Nanobody variants against a thioesterase superfamily protein

The starting design was a 119-residue nanobody (VHH) with its CDR2 and CDR3 loops set against a thioesterase superfamily protein from Alphaproteobacteria. All structures and binding effects described here were computed, and none was measured.

Target sequence: MELHASPEGEVRFFELVIPSLTNHYGTLYGANALHLMGKAAFVCAARYARCPVVMAKADSIEFHKPFRLGEIADIRARVVFRGRSSMTVLVEVEAEDPDAGVSDMALSGRFMMVAVNADGVPTPIPNQAKPEEVTT

Starting nanobody: EVQLVESGGGLVQAGGSLRLSCAASGFTVSGENMGWYRQAPGKQRVVVASIYPLDFTYYPDSVKGRFTISRDNAKNTVYLQMNSLKPEDTAVYYCAKIEVVGDDYYYHWGQGTQVTVSS

In silico complex, binder last:
């Protein structure tokens, strides 16, 4: 098993917490927060593998603090482990108070992403192909 | 024991709609990798919809916008809503659960349900 951290596969994006993203209690939790993290994991894995990917597992979800309305979600995803067809993507989300410019860790999670062929069957990650055969 | 039972197939005219159901037992569909596949005569079994943890979905271009996968966790059932059906959608449709063990992947298939789209 090889531990692999690749800054080239890192993705980052921002999301403003607005009323349509909050739960009944006025915080960005539950399905909306996990969905944002899952999107980051998909983009990170797809760019890393340069082929279709699926999410085999979402685990190790840690909720450190709630997001408040008007805060900015600073979402970062990177591959932290690579198997034959699989990638573990670490997604970390900081909550930024835009008025104070202060950010704190709010959410983290690990997503097992798997490279697949057109039939949805796991396949080796193609970016291990011979470099001298690549012209474009 | 994992069991998947498809229903809802049948004969429908082009432009029509069908909803397929996949009743699951032996596991809980929430959080699992589930999919619908189809196999036309003389062709390979291919994916037409997948649903993953956190309810992310995938559709190939041939059905995107026409087919919708969903699940009802309370009924432990996965659905495929098929709209604007075309004769080329004629196939046996299979429900699948994809189980991941290490780097190995195992498909659990249902028996399949026939969908026939007439012009």
């Amino acid at each position: 098993m090889e531990l692999h951290a690749s800054p080239e596969g890192e993705v980052r994006f921002f999301e403003l917490v607005i009323p349509s993203l909050t739960n009944h209690y006025g915080t960005l939790y539950g399905a909306n927060a996990l969905h944002l993290m899952g999107k980051a994991a998909f983009v990170c894995a797809a760019r890393y593998a340069r082929c279709p990917v699926v999410m085999a597992k979402a685990d190790s979800i840690e909720f450190h603090k709630p997001f408040r309305l008007g805060e900015i979600a600073d979402i970062r995803a990177r591959v932290v482990f690579r198997g034959r067809s699989s990638m573990t993507v670490l997604v970390e989300v900081e909550a930024e108070d835009p008025d104070a410019g202060v950010s704190d860790m709010a959410l983290s999670g690990r997503f097992m992403m798997v490279a697949v062929n057109a039939d949805g069957v796991p396949t080796p990650i193609p970016n291990q192909a011979k470099p001298e055969e690549v012209t474009t | 024991e994992v069991q998947l039972v498809e229903s809802g197939g049948g004969l429908v005219q082009a432009g029509g709609s069908l909803r397929l159901s996949c009743a699951a037992s032996g596991f809980t569909v929430s959080g699992e990798n589930m999919g619908w596949y189809r196999q036309a005569p003389g062709k390979q079994r291919v994916v037409v919809a997948s649903i993953y943890p956190l309810d992310f979905t995938y559709y190939p271009d041939s059905v995107k916008g026409r087919f919708t996968i969903s699940r009802d966790n309370a009924k432990n059932t996965v659905y495929l809503q098929m709209n604007s059906l075309k004769p080329e959608d004629t196939a046996v449709y299979y429900c699948a659960k994809i189980e991941v063990v290490g780097d190995d992947y195992y498909y659990h298939w249902g028996q399949g349900t026939q969908v026939t789209v007439s012009s």

Numbering is sequential along each chain and follows no antibody scheme. In CDR2, binder Y52 lay against target V54, binder P53 against target M55, and binder L54 among target L34, M55 and A58. Binder F56 reached the target's helical residues H35, G38, K39 and F42, as well as its M55. In CDR3, binder V100 rested on target A56 and M112, and binder Y105 on target V114 and P122. Binder D103 hydrogen-bonded to target S86, and binder Y107 to the backbone of target G120. This design was the first baseline, and each round made substitutions in whichever nanobody was the baseline at the time.

Round 1. P to A at position 53, in CDR2, was predicted to strengthen binding. Proline had only leaned on target M55. Alanine kept that contact, reached target K57 and formed a backbone-to-backbone hydrogen bond with target M55. Proline has no amide hydrogen and restricts the backbone, so replacing it probably let the loop pair with the target strand. Binder V47 also met target D119, and the backbone of binder L54 bonded to target H35. The variant became the baseline.

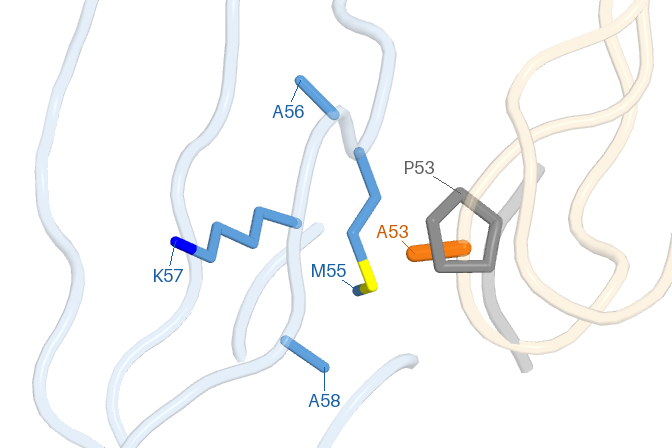
P to A at position 53 beside target M55, A56, K57 and A58, with the old side chain gray, the new one orange and target residues blue. Each close-up shows one of several predicted models, with close polar atoms joined by dashes; the text goes by what most predictions agree on, which may be fewer bonds.

Round 2. F to G at position 56, in CDR2, was predicted to be strongly deleterious. The ring had covered target H35, G38, F42 and M55, and the variant could not be placed reliably on the target. Glycine both removes packing surface and loosens the backbone, and the two effects together may have unsettled the loop. The baseline was kept.

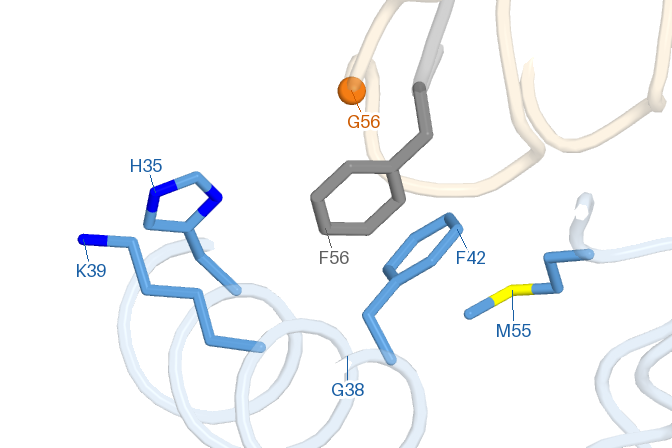
F to G at position 56, with target H35, G38, K39, F42 and M55.

Round 3. With Y to R at position 58, V to F at position 100 and Y to W at position 105, predicted binding was greatly improved. In CDR2, binder Y58 had touched target V54 and bonded to the backbone of target A118; arginine bonded to the backbone of target N117 instead. In CDR3, binder F100 left target A56 but spread over target S86, M112, V114 and P122. Binder W105 lay on target V54, A56 and P122 and hydrogen-bonded to the backbone of target G120. The larger rings may have suited this mostly nonpolar surface, though no substitution was isolated, and binder D103 lost its bonds to the backbone of target R84 and S86. All three substitutions entered the baseline.

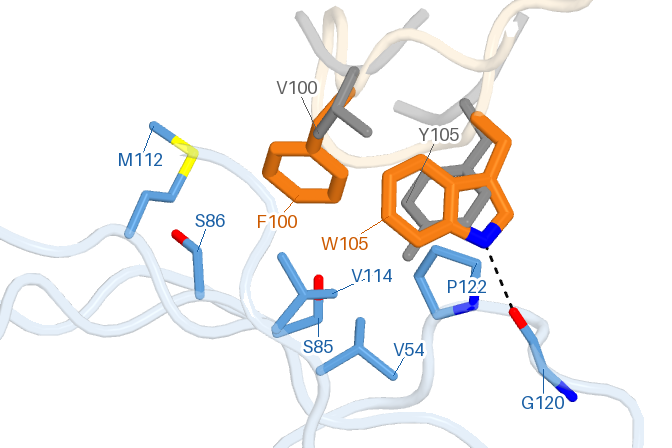
Y to W at position 105 and V to F at position 100, with target V54, S86, M112, V114, G120 and P122.

Round 4. F to V at position 100, D to T at position 103 and W to Y at position 105 were predicted to weaken binding sharply. No dependable pose emerged. The variant undid both CDR3 substitutions of round 3 and removed the negative charge beside target R84. Either could have mattered, and the baseline stood.

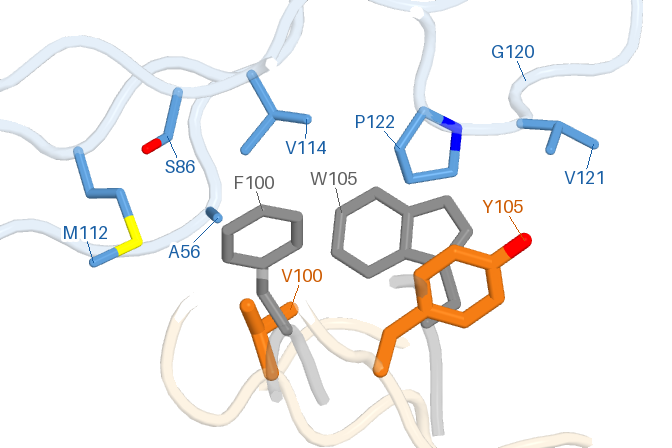
W to Y at position 105 and F to V at position 100, laid onto the earlier pose beside target A56, M112, V114 and P122.

Round 5. F to D at position 56 was predicted to be roughly neutral. Aspartate gave up the ring's contacts with the target helix and only grazed target V54 as the nanobody shifted. Binder V47 gained contact with target V121, binder A53 met target A56 while leaving K57, and binder Y52 bonded to the backbone of target G120. Binder R58 lost its bond to target N117. The new contacts may have offset the losses, so a ring here was not indispensable. The baseline kept F56.

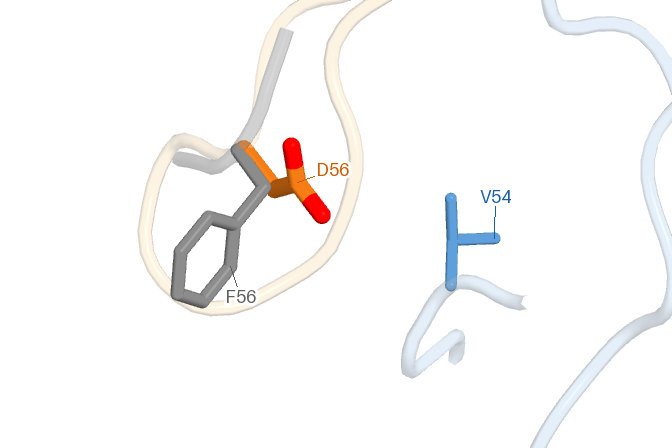
F to D at position 56 near target V54, with the old binder laid onto the new pose.

Round 6. After N to S at position 33, R to F at position 58 and F to V at position 100, predicted binding was essentially unchanged. In CDR1, binder N33 had hydrogen-bonded to the backbone of target A56, which the shorter serine scarcely reached. Binder F58 lay against target D119 and G120 in place of the arginine's bond, and binder V100 touched only target A56. Binder D103 gained hydrogen bonds to target R84 and S86, while binder W105 lost its bond to target G120. Gains and losses seemed to cancel, and nothing was carried forward.

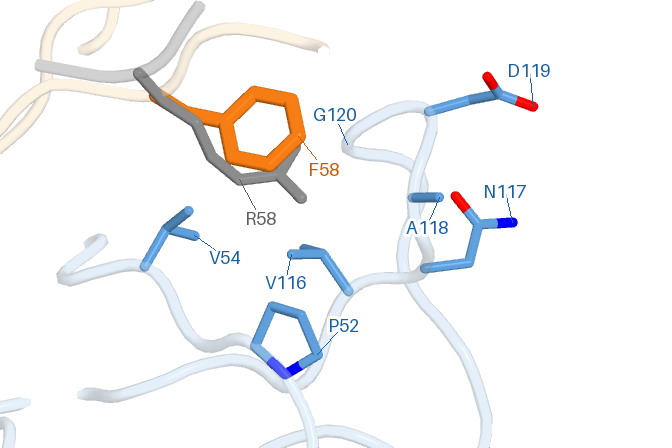
R to F at position 58, with target V54, N117, A118, D119 and G120.

Round 7. The variant with Y to F at position 52, F to W at position 100 and D to M at position 104 was expected to be a much weaker binder. Binder F52 still met target V54, and binder W100 kept the phenylalanine's contacts and added target A56. Binder D104 had only brushed target P122, and methionine found no lasting partner. These contacts did not explain the drop. The baseline was retained.

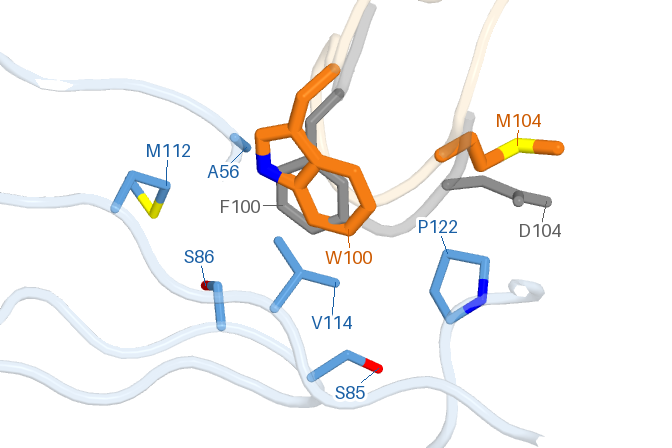
F to W at position 100 and D to M at position 104, with target A56, S86, M112, V114 and P122.

Round 8. F to R at position 56, F to M at position 100 and D to E at position 103 greatly reduced predicted binding. The variant had no convincing placement. Flexible chains replaced the rings that had faced target F42 and M112, and the acid beside target R84 grew longer. A poorer fit in either loop was plausible, and none of the substitutions was kept.

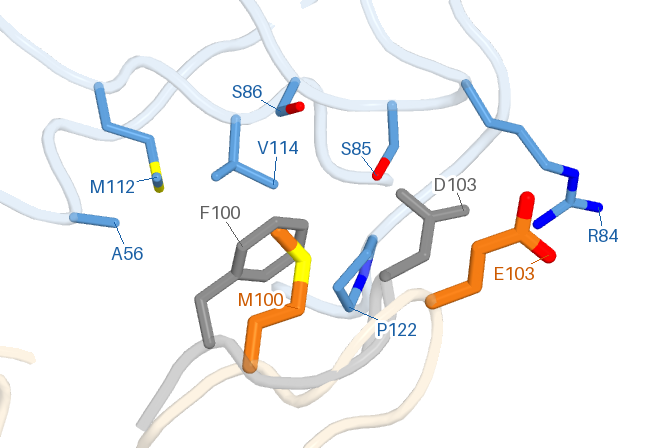
F to M at position 100 and D to E at position 103, laid onto the earlier pose beside target R84, S86, M112 and V114.

Round 9. W to F at position 105 left predicted binding about the same. Phenylalanine, which lacks the indole NH, lost the hydrogen bond to target G120 and left target V54 and A56, settling on target V121 and P122. Binder D103 regained bonds to the backbone of target R84 and S86, which may have compensated. W105 stayed in the baseline.

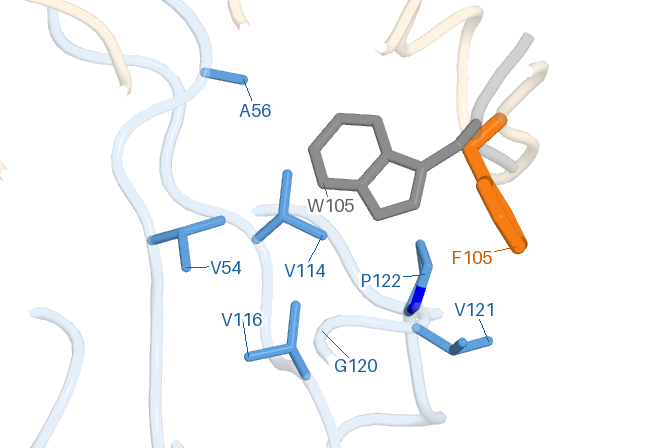
W to F at position 105, with target V54, A56, G120, V121 and P122.

Round 10. Y to T at position 52, A to T at position 53 and F to R at position 56 were predicted to be highly deleterious. The old residues had spanned target V54, M55, K57 and the neighbouring helix, and no reliable pose remained without them. Branched threonines may have disturbed the strand pairing, or arginine may have fitted poorly by target F42. The baseline did not change.

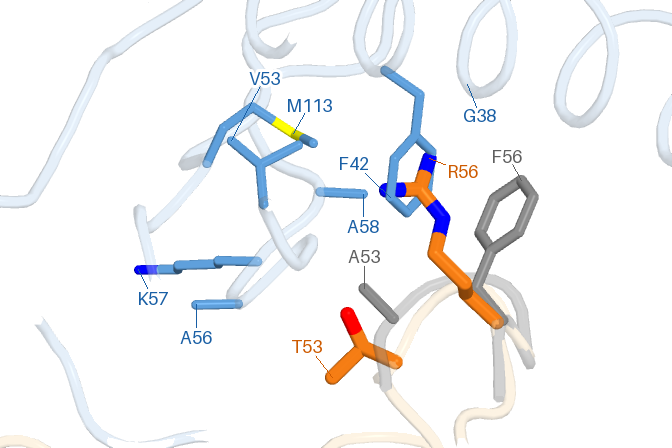
F to R at position 56 and A to T at position 53, laid onto the earlier pose beside target G38, F42, A56 and K57.

Round 11. With N to Q at position 33, L to V at position 54 and F to I at position 100, predicted binding was much reduced, and the pose became uncertain. Glutamine lengthened the side chain that had bonded to target A56, valine shortened the one that had reached target L34, M55 and A58, and isoleucine replaced the ring over target M112 and V114. Polarity was broadly preserved, which suggested that length or shape mattered. The variant was set aside.

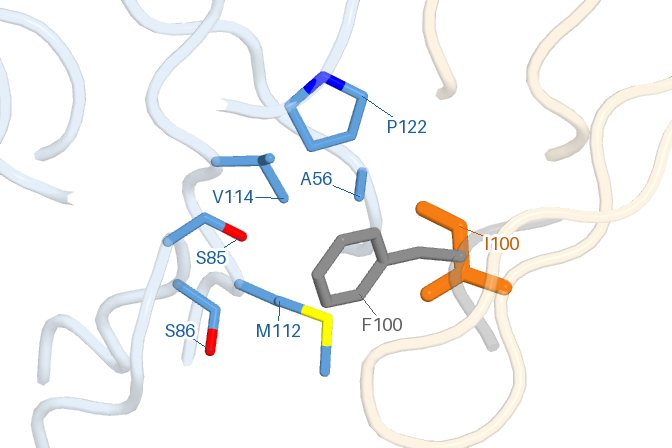
F to I at position 100, laid onto the earlier pose beside target A56, S86, M112, V114 and P122.

Round 12. S to G at position 30, Y to W at position 52 and R to Y at position 58 were predicted to weaken binding. Binder position 30, in CDR1, had no consistent target contact before or after. Binder W52 touched target M55 as well as V54, and the hydrogen bond from binder position 58 moved from target N117 to A118. Binder W105 lost target V54 and A56, perhaps crowded by the second tryptophan, although binder D103 gained bonds and the cause remained unclear. The baseline held.

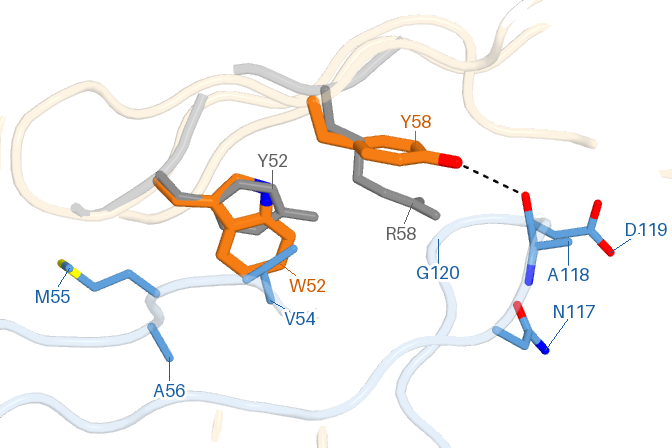
R to Y at position 58 and Y to W at position 52, with target V54, M55, N117 and A118.

Round 13. N to Q at position 33, F to I at position 56 and D to N at position 104 gave what was expected to be a far weaker binder. Binder Q33 lost the bond to target A56, binder I56 retained only target F42, and binder N104 still just skimmed target P122. Binder A53 also lost its backbone bond to target M55, while binder G31 formed one with target A58. This altered pairing along the strand may have been costly. None of the three was adopted.

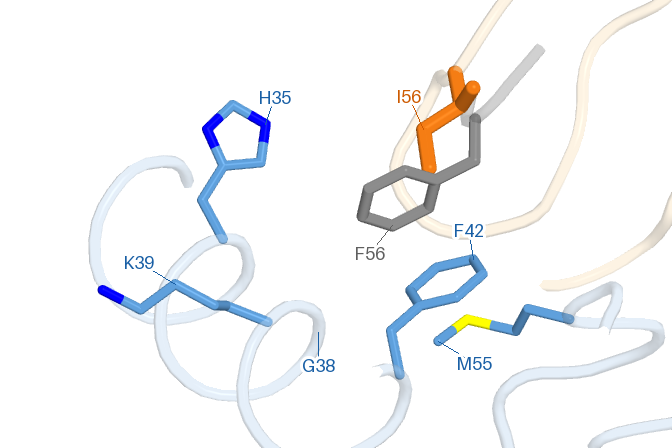
F to I at position 56, with target H35, G38, K39, F42 and M55.

Round 14. F to Y at position 56, R to F at position 58 and F to V at position 100 were predicted to be beneficial. Binder Y56 kept target F42 and M55 but not H35 or G38. Binder F58 traded the bond to target N117 for packing against target D119 and G120, and binder V100 sat on target A56 and M112. Binder W105 lost its bond to target G120, but binder D103 now bonded to the backbone of target R84, S85 and S86 and to both serine hydroxyls, donors well suited to a carboxylate. Round 6 had shared F58 and V100 without a gain, so the difference lay in adding Y56, keeping N33, or both. This variant became the baseline.

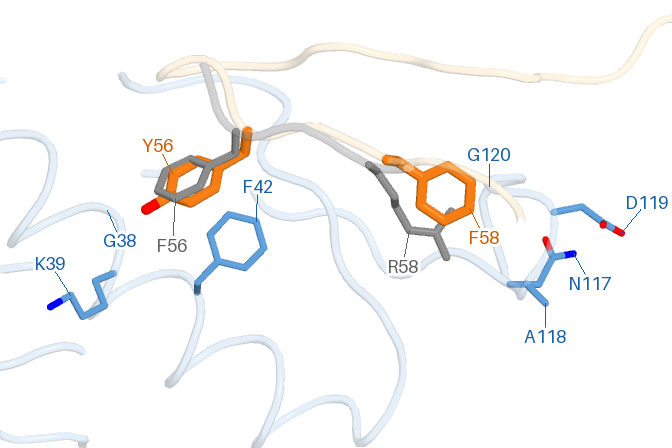
R to F at position 58 and F to Y at position 56, with target G38, K39, F42, N117, D119 and G120.

Round 15. Predicted binding was greatly reduced by Y to K at position 52, Y to E at position 56 and D to N at position 103. No trustworthy pose was obtained. Charges replaced the rings on target V54, F42 and M55, and a neutral amide replaced the carboxylate held by target R84, S85 and S86. Any of these could have contributed, and the baseline was kept.

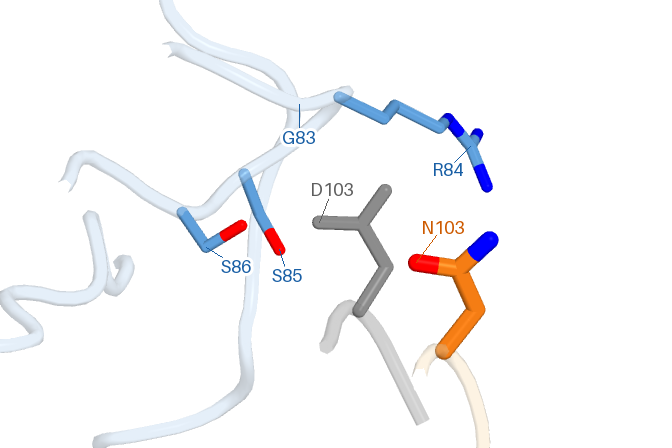
D to N at position 103, laid onto the earlier pose beside target G83, R84, S85 and S86.

Round 16. Y to R at position 52, Y to S at position 56 and F to T at position 58 were predicted to weaken binding severely. The nanobody again lacked a well-defined placement. Losing these CDR2 rings together probably removed too much packing against target F42, V54, M55, D119 and G120. The baseline remained as it was.

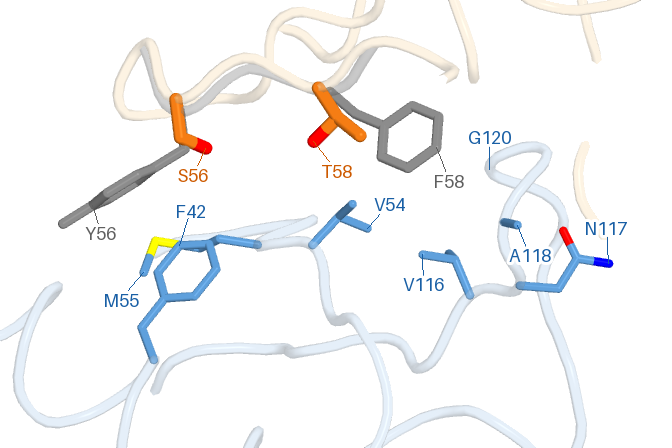
Y to S at position 56 and F to T at position 58, laid onto the earlier pose beside target F42, V54, M55 and G120.

The best design overall came from round 14 and was expected to be a much stronger binder than the start, with a confidently modelled interface. It differed from the start by P to A at position 53, F to Y at position 56, Y to F at position 58 and Y to W at position 105.

Final nanobody: EVQLVESGGGLVQAGGSLRLSCAASGFTVSGENMGWYRQAPGKQRVVVASIYALDYTFYPDSVKGRFTISRDNAKNTVYLQMNSLKPEDTAVYYCAKIEVVGDDWYYHWGQGTQVTVSS

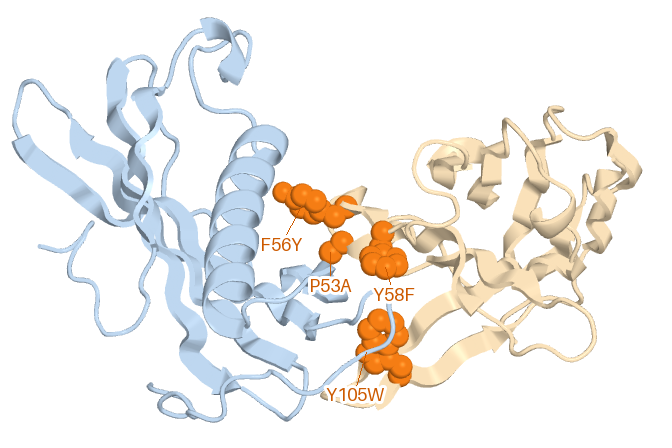
The final complex, with the target pale blue, the binder pale orange and side chains that differ from the start as orange spheres.

The predictions favored a binder that hydrogen-bonded to the target strand at M55 and A56, using alanine at binder position 53 and asparagine at 33. Alanine in place of proline was the only gain traced to a single substitution. Around these bonds they favored aromatic and nonpolar packing: binder Y52 on target V54, binder L54 on target L34 and M55, binder Y56 on target F42 and M55, and binder F58 on target D119 and G120. In CDR3 they favored aspartate at 103, facing target R84 to S86, and a ring at 105 over target P122, where tryptophan and phenylalanine fared alike. Valine or phenylalanine served at 100, depending on the other substitutions.

The predictions disfavored proline at binder position 53 and glycine at 56, although aspartate at 56 was tolerated in a shifted pose. Variants that removed several rings at once, replaced binder Y52 or D103, or put glutamine at 33 also fared poorly, but that evidence came only from combined substitutions.